The binder, an antibody Fv, covers a largely helical surface of a VapC toxin family PIN domain ribonuclease from Gammaproteobacteria, where hydrophobic side chains lie among acidic and basic ones. All structures and binding outcomes here are computed, and none has been tested experimentally.

Target sequence: MIYCDTSSLVKLYIIEEHSLWVRETFREQELVTSKVALPEMFSALSRRFDEGTLTESQLQVLKTNILSDWETFTVLDFEELRAAEMVLEHHLRGFDAVHLATALLLQERVEQPVPFSTFDSRLHHAAVAAGLQVLSPEKRPTG

Starting design: VH: QVQLKQSDAELVKPGASVKISCKASGYTFTRSQMHWVKQKPEQGLDWIGYILPASGSTKYNEKFKDKVTLTADKSSSTASMHLNSLTSEDSAVYFCKRQLPFGSYWGQGTTLTVSS VL: DILMTQSHKFMSTSVGDRVSITCKASQDIGFWLAWYQQKPGRSPKVLIYSAALRGTGVPDRFTGSGSGTDFTLTISNVQSEDLTDYFCQQDLLPPYTFGVGTKLELK

In silico complex, binder last:
């Protein structure tokens, strides 16, 4: 399983830097995320539509594909107090803190390392500092 | 590990209905889309549709929407395709396919022969 | 619907050669393209997904390239077991259409 924030999940749907790496890395993995990822992904689509980088037909296709895939993801609720602490401790935006807190709670419950995927630099550093194994296209296994 | 076991070949008469089943094992049935594909000799492959086993939600190729009904039974991890009002044009091999964002697993296929 | 065109239904080659099979989409599909191999009487097997990523257990002699509308499956050092059928499929939007296929034959 891999915990994915919105910056990672968006790369499954939009062609951009590292999209092929994401598709290869998430191959045959259970994808885990927070409930907040759905509105965040739709926000990313809305911005691209408003900027003119998506046509209306492309927007509708992507919305449909995201919603159908959403049923196949493991989607977790979040603990708001733990997320609020992550904001202050790591200087994160609110939804980034939700992703970090949710991944940490998942790792505690499954009692094994849960790989974490993000392309946000601040969230990446916070996740490393919090003790998560962070997946990156430029990271090499130490071994 | 991942297996999709399809029901046996069928020989049926025009005007009949048939149900082709696909039993999944080796993965969590509700966490993948189940797709169906038709293959006629010399005409290639046609995508029929998919079902989301968790909700029962479906998407059909418009070409098949009046011919095909897709269902999924979570308790038996079995997806099924019902074809109605069979004609000789429905004679084909039908595949179920577990779809991942980045790969797929195919069943062994079920040959349907519609003959007088 | 997105039309997937494989311009050659048949291609002749020899063992040890390099062959390229093409697929063209009627509109931009980005990298949402898969290549399948199918042997007679068997189900299709994914060779390439996302235009360029090899499926599990697929030999290095199979490479995918292209994006947008023009895609290529290249087989280097063709083996006798490679003399079979190859299909492309777009997986961007339903209906998820296939090319008609290309049969690779011994010259």
């Amino acid at each position: 399983m891999i915990y994915c924030d919105t910056s990672s999940l968006v790369k499954l749907y939009i062609i951009e830097e590292h999209s092929l790496w994401v598709r290869e890395t998430f191959r045959e993995q259970e994808l885990v995320t927070s409930k907040v990822a759905l509105p965040e992904m739709f926000s990313a689509l809305s911005r691209r539509f408003d900027e003119g980088t998506l046509t209306e037909s492309q927007l509708q296709v992507l919305k449909t594909n995201i919603l159908s895939d959403w049923e196949t993801f493991t989607v977790l609720d979040f603990e708001e107090l733990r997320a609020a602490e992550m904001v202050l401790e790591h200087h994160l935006r609110g939804f980034d803190a939700v992703h970090l807190a949710t991944a940490l709670l998942l790792q505690e419950r499954v009692e094994q390392p849960v790989p974490f995927s993000t392309f946000d630099s601040r969230l990446h550093h916070a996740a490393v500092a919090a003790g998560l194994q962070v997946l990156s296209p430029e990271k090499r296994p130490t071994g | 590990q991942v297996q999709l076991k399809q029901s046996d070949a069928e020989l049926v008469k025009p005007g009949a209905s048939v149900k082709i089943s696909c039993k999944a094992s080796g993965y969590t049935f509700t966490r993948s889309q189940m797709h169906w594909v038709k293959q006629k000799p010399e005409q290639g492959l046609d995508w029929i549709g998919y079902i989301l086993p968790a909700s029962g939600s479906t998407k059909y190729n418009e070409k098949f929407k009046d011919k095909v009904t897709l269902t999924a039974d979570k308790s038996s991890s079995t997806a099924s395709m019902h074809l109605n009002s069979l004609t000789s044009e429905d004679s084909a091999v039908y595949f179920c396919k577990r779809q991942l964002p980045f790969g797929s697993y195919w069943g062994q296929g079920t040959t349907l022969t519609v003959s007088s | 619907d997105i039309l997937m065109t494989q311009s050659h239904k048949f291609m002749s080659t020899s063992v040890g050669d390099r062959v390229s099979i093409t697929c063209k989409a009627s509109q931009d599909i980005g990298f949402w393209l898969a290549w399948y191999q199918q042997k007679p009487g068997r189900s299709p097997k994914v060779l390439i997904y996302s235009a360029a990523l090899r499926g599990t257990g697929v030999p290095d002699r199979f490479t995918g390239s292209g994006s947008g509308t023009d895609f290529t499956l290249t087989i280097s050092n063709v083996q006798s077991e490679d003399l079979t059928d190859y299909f492309c499929q777009q997986d961007l939007l339903p209906p998820y259409t296939f090319g008609v296929g290309t049969k690779l034959e011994l010259k």

Numbering is sequential along each chain rather than by an antibody scheme. Initially, the light chain lies over target Y13, I15, R23, R27 and V61, while the heavy chain shares the arginines and extends to target E28, E30, D69 and E71. This design is the first lead.

Following light-chain G30->A, L53->N and R54->L, the target is predicted to be bound far worse than by the current lead. In CDR-L2, L53 had rested against target R23 and E24, and R54 had made a backbone hydrogen bond to target R27; G30 only grazed target I15. The variant cannot be placed reliably, so the cause is unresolved.

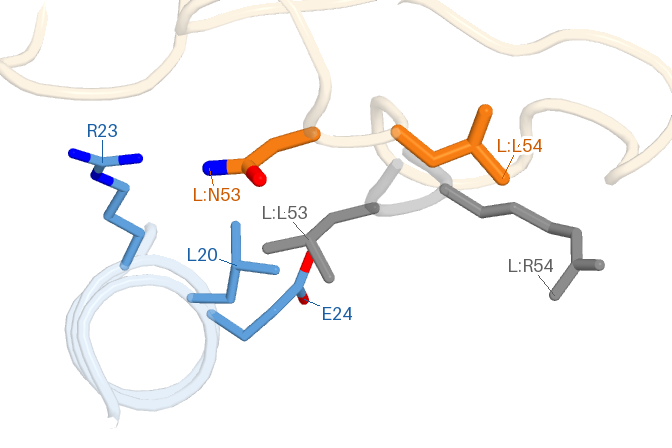
Light-chain L53->N and R54->L near target L20, R23 and E24, with old side chains gray, new ones orange and target residues blue. Each close-up shows one of several predicted models, with close polar atoms joined by dashes; only those that persist from model to model count as bonds in the text.

For predicted binding, light-chain G30->F with L92->F is highly beneficial. In CDR-L1, F30 lies against target I15 and Q58. In CDR-L3, F92 keeps the backbone hydrogen bond to target N65 and adds contact with target V61. The rings probably bury previously exposed surface, although their contributions cannot be separated. Both edits are carried forward.

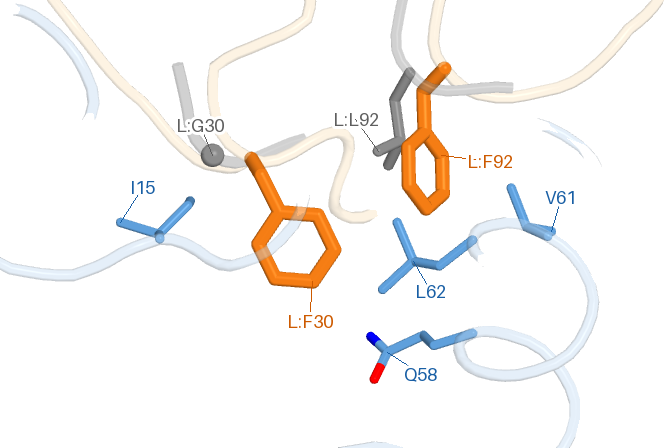
Light-chain G30->F and L92->F with target I15, Q58, V61 and L62.

Combining heavy-chain T30->Y, R31->W and F102->H greatly weakens predicted binding. T30 was peripheral, but R31 formed a salt bridge with target E30, and F102 in CDR-H3 nestled among target L12, R23, F26 and R27. No dependable complex emerges; losing the charge and making the ring more polar could both be costly.

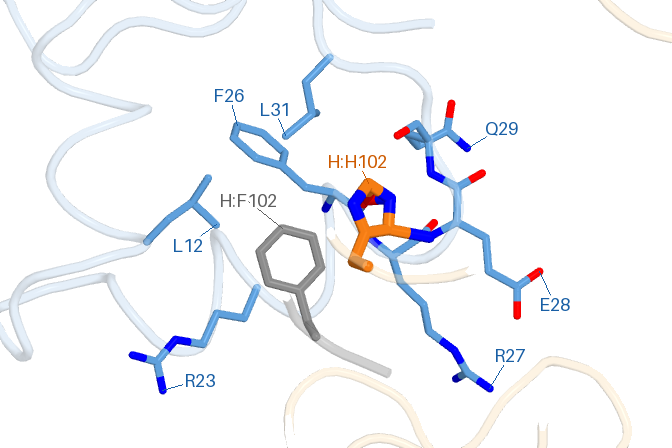
Heavy-chain F102->H with target L12, R23, F26 and R27.

The affinity of the light-chain F30->W, G55->Y variant is estimated to be far lower than that of the current lead. W30 trades target I15 for L54, while Y55 engages target R27 and hydrogen-bonds to E28. However, light-chain L53 loses target E24, and light-chain F92 loses its backbone bond to target N65. The larger rings may displace the light chain.

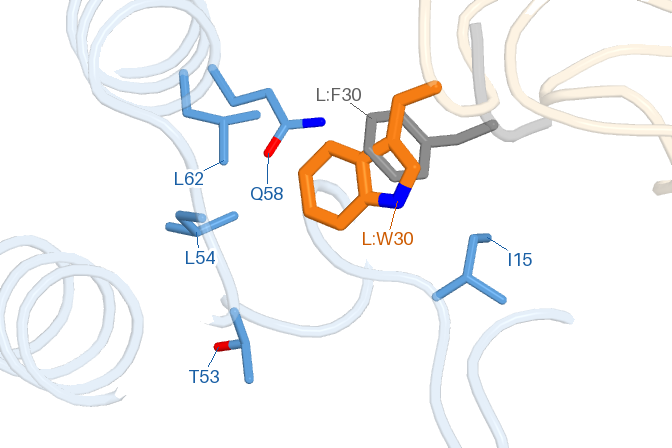
Light-chain F30->W with target I15, L54 and Q58.

Heavy-chain L52->Y with light-chain F92->Q, compared with the current lead, produces much looser predicted binding. The leucine had contacted target S68 and E71, and the phenylalanine target V61. The new arrangement is uncertain, but glutamine is plausibly a poorer partner for that valine.

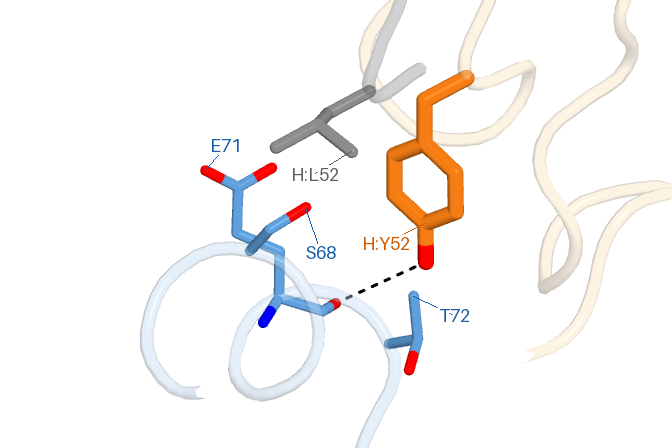
Heavy-chain L52->Y with target S68, E71 and T72.

With heavy-chain L100->E and P101->E and light-chain Y49->R, the target is expected to be bound far less well. L100 had skirted target E28, P101 had made a backbone hydrogen bond to target R23, and framework Y49 had hydrogen-bonded to target R27. No trustworthy placement results. Repulsion is a reasonable suspicion, since the glutamates would approach target E28 and D69, and the arginine target R27.

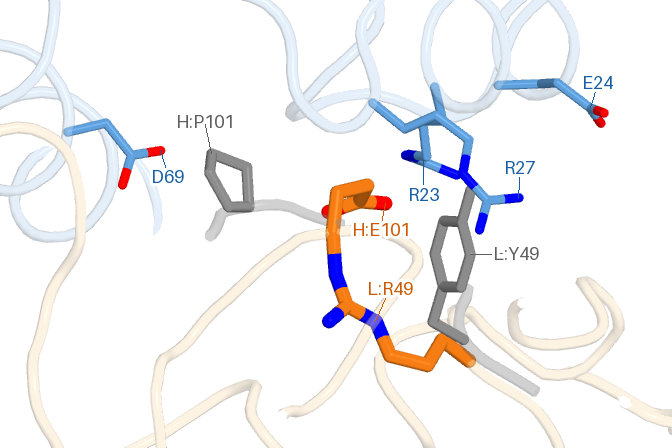
Heavy-chain P101->E and light-chain Y49->R with target R23, E24, R27 and D69.

For modelled binding, heavy-chain F102->W with light-chain F30->R and L53->I is strongly detrimental. Each edit alters an existing packing contact: F102 around target F26, F30 at target I15 and Q58, and L53 along target L20, R23 and E24. Without a credible complex, the effects of added bulk, charge and branching cannot be distinguished.

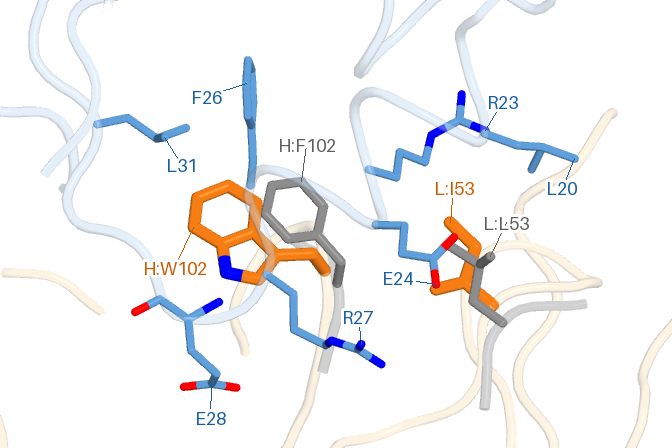
Heavy-chain F102->W and light-chain L53->I with target L20, R23, E24, F26 and R27.

Introducing heavy-chain R31->F with light-chain F31->E and S50->G sharply weakens computed binding. The edits remove, respectively, the charged partner of target E30, a ring covering target I15, S19 and R23, and a serine hydrogen-bonded to target R23. Any of these losses might matter, but the variant's own contacts are undetermined.

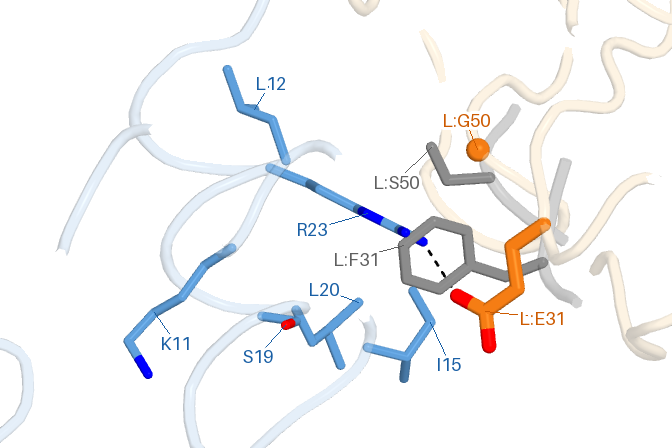
Light-chain F31->E and S50->G with target I15, S19, L20 and R23.

The light-chain F30->Y, L53->K variant has an estimated affinity far below that of the current lead. Its binding geometry is unclear. Tyrosine adds a hydroxyl where F30 met target I15, and lysine adds charge where L53 met target L20, R23 and E24, so greater polarity may be unwelcome at either site.

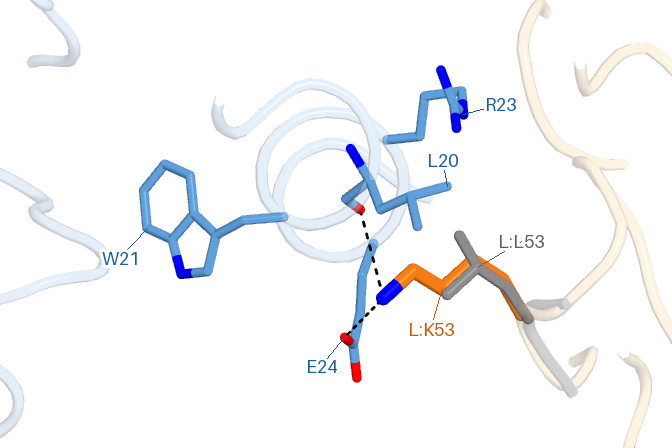
Light-chain L53->K with target L20, R23 and E24.

Relative to the current lead, light-chain Y49->Q, S50->T and R54->A produce looser modelled binding. T50 and A54 preserve the hydrogen bonds to target R23 and R27, respectively, but Q49 loses the tyrosine's hold on R27. That loss may contribute, as may changes elsewhere, including a broken salt bridge between heavy-chain R31 and target E30.

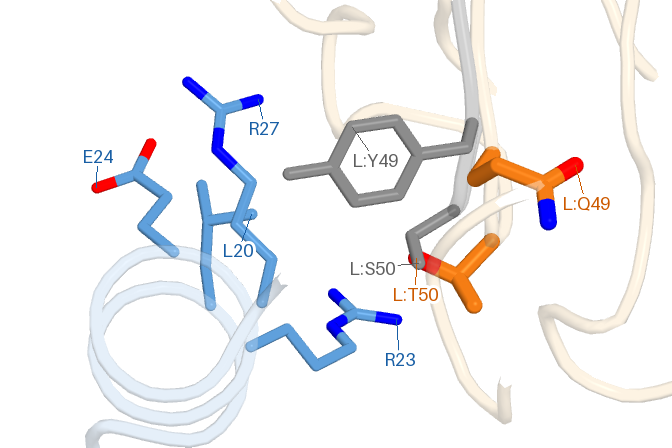
Light-chain Y49->Q and S50->T with target L20, R23, E24 and R27.

Following heavy-chain S55->H and light-chain F31->D and Y49->H, the target is predicted to be bound far worse. The histidines still touch target E71 and R27, respectively, but lack the former hydrogen bonds. D31 gains a salt bridge to target R23, while heavy-chain F102 loses target F26 and R27. The new charge pair apparently cannot offset the losses.

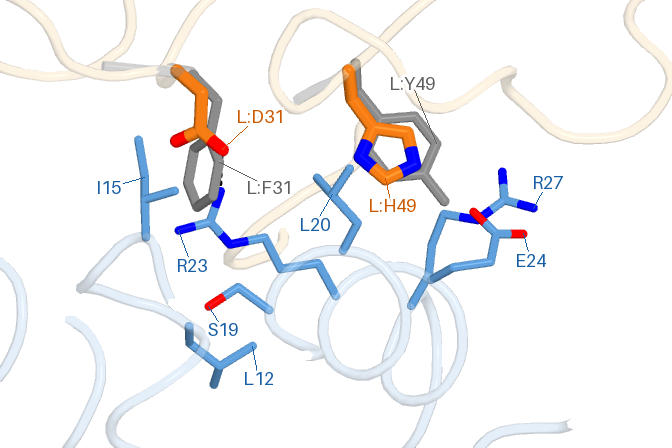
Light-chain F31->D and Y49->H with target I15, R23 and R27.

For predicted binding, the combination of heavy-chain R31->K, L52->F and A54->K is beneficial. K31 retains the salt bridge to target E30, though not the hydrogen bond to T74. In CDR-H2, F52 covers target E71 and T72 instead of S68 and E71, and position 54 remains marginal. Heavy-chain P101 shifts from target R23 toward D69, and heavy-chain S55 loses its bond to target E71. A broader ring and extra positive charge may suit this acidic patch. All three edits join the current lead.

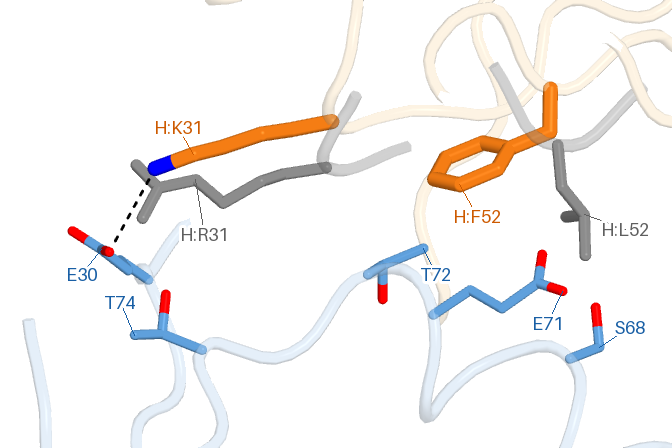
Heavy-chain R31->K and L52->F with target E30, S68, E71, T72 and T74.

Pairing light-chain W32->F with G55->N improves computed binding. F32 stays against target Y13 and exchanges N65 for L62, while N55 hydrogen-bonds to target R27, which glycine scarcely reached. Light-chain D28, F30 and F31 also gain contacts with target Q58, L54 and L20, respectively, suggesting that CDR-L1 settles more closely. Both edits are kept.

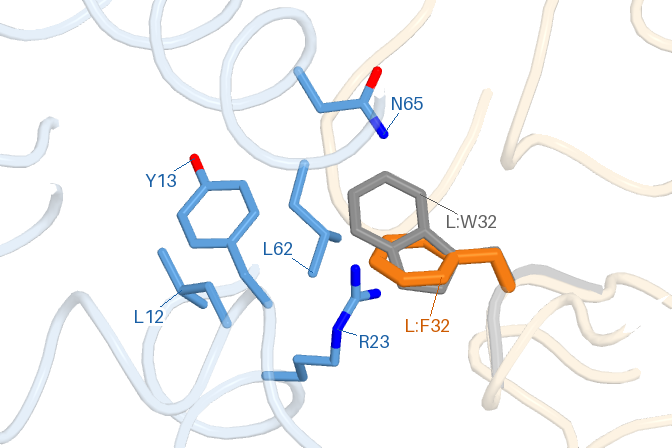
Light-chain W32->F with target Y13, R23, L62 and N65.

For the variant with heavy-chain P101->R and G103->S and light-chain L93->D, affinity is estimated to be higher than that of the current lead. Where proline made little contact, R101 extends along target L31, D69 and F73 and hydrogen-bonds to target T72 and the Q29 backbone. Unlike glycine, S103 meets target R27 and hydrogen-bonds to E28, which heavy-chain Y105 releases. D93 touches target V61 as leucine did. Fuller engagement of CDR-H3 probably explains the gain, although no edit is isolated. All three are adopted.

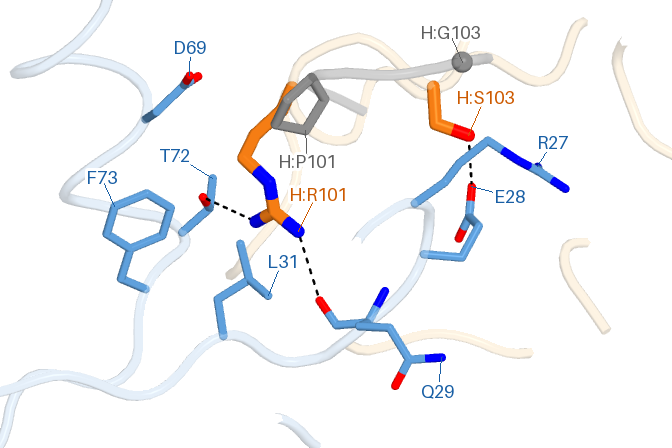
Heavy-chain P101->R and G103->S with target R27, E28, Q29, L31, D69, T72 and F73.

This variant is the best overall, with a confidently modelled interface and much better predicted binding than the starting design. It carries heavy-chain K31, F52, K54, R101 and S103, and light-chain F30, F32, N55, F92 and D93.

Final design: VH: QVQLKQSDAELVKPGASVKISCKASGYTFTKSQMHWVKQKPEQGLDWIGYIFPKSGSTKYNEKFKDKVTLTADKSSSTASMHLNSLTSEDSAVYFCKRQLRFSSYWGQGTTLTVSS VL: DILMTQSHKFMSTSVGDRVSITCKASQDIFFFLAWYQQKPGRSPKVLIYSAALRNTGVPDRFTGSGSGTDFTLTISNVQSEDLTDYFCQQDFDPPYTFGVGTKLELK

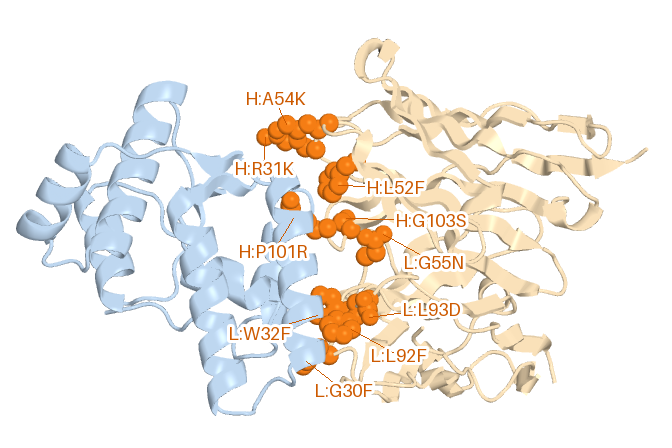
The final complex, with the target pale blue, the binder pale orange and side chains that differ from the start as orange spheres.

The predictions favor phenylalanines at light-chain 30, 31, 32 and 92, spread over target Y13, I15, L20, L54, V61 and L62. Around target R23 and R27, they favor nonpolar packing from heavy-chain F102 and light-chain Y49 and L53, supported by neutral hydrogen bonds from light-chain S50 and N55. The acidic side suits basic residues at heavy-chain 31 and 101, phenylalanine at 52 and a small hydrogen-bonding residue at 103.

They disfavor acidic residues at heavy-chain 100 and 101 or light-chain 31, aromatics at heavy-chain 31, larger or more polar substitutes for light-chain F30 and heavy-chain F102, and the tested replacements of light-chain Y49 and L53. Because every variant combines edits, these preferences for individual positions remain inferences.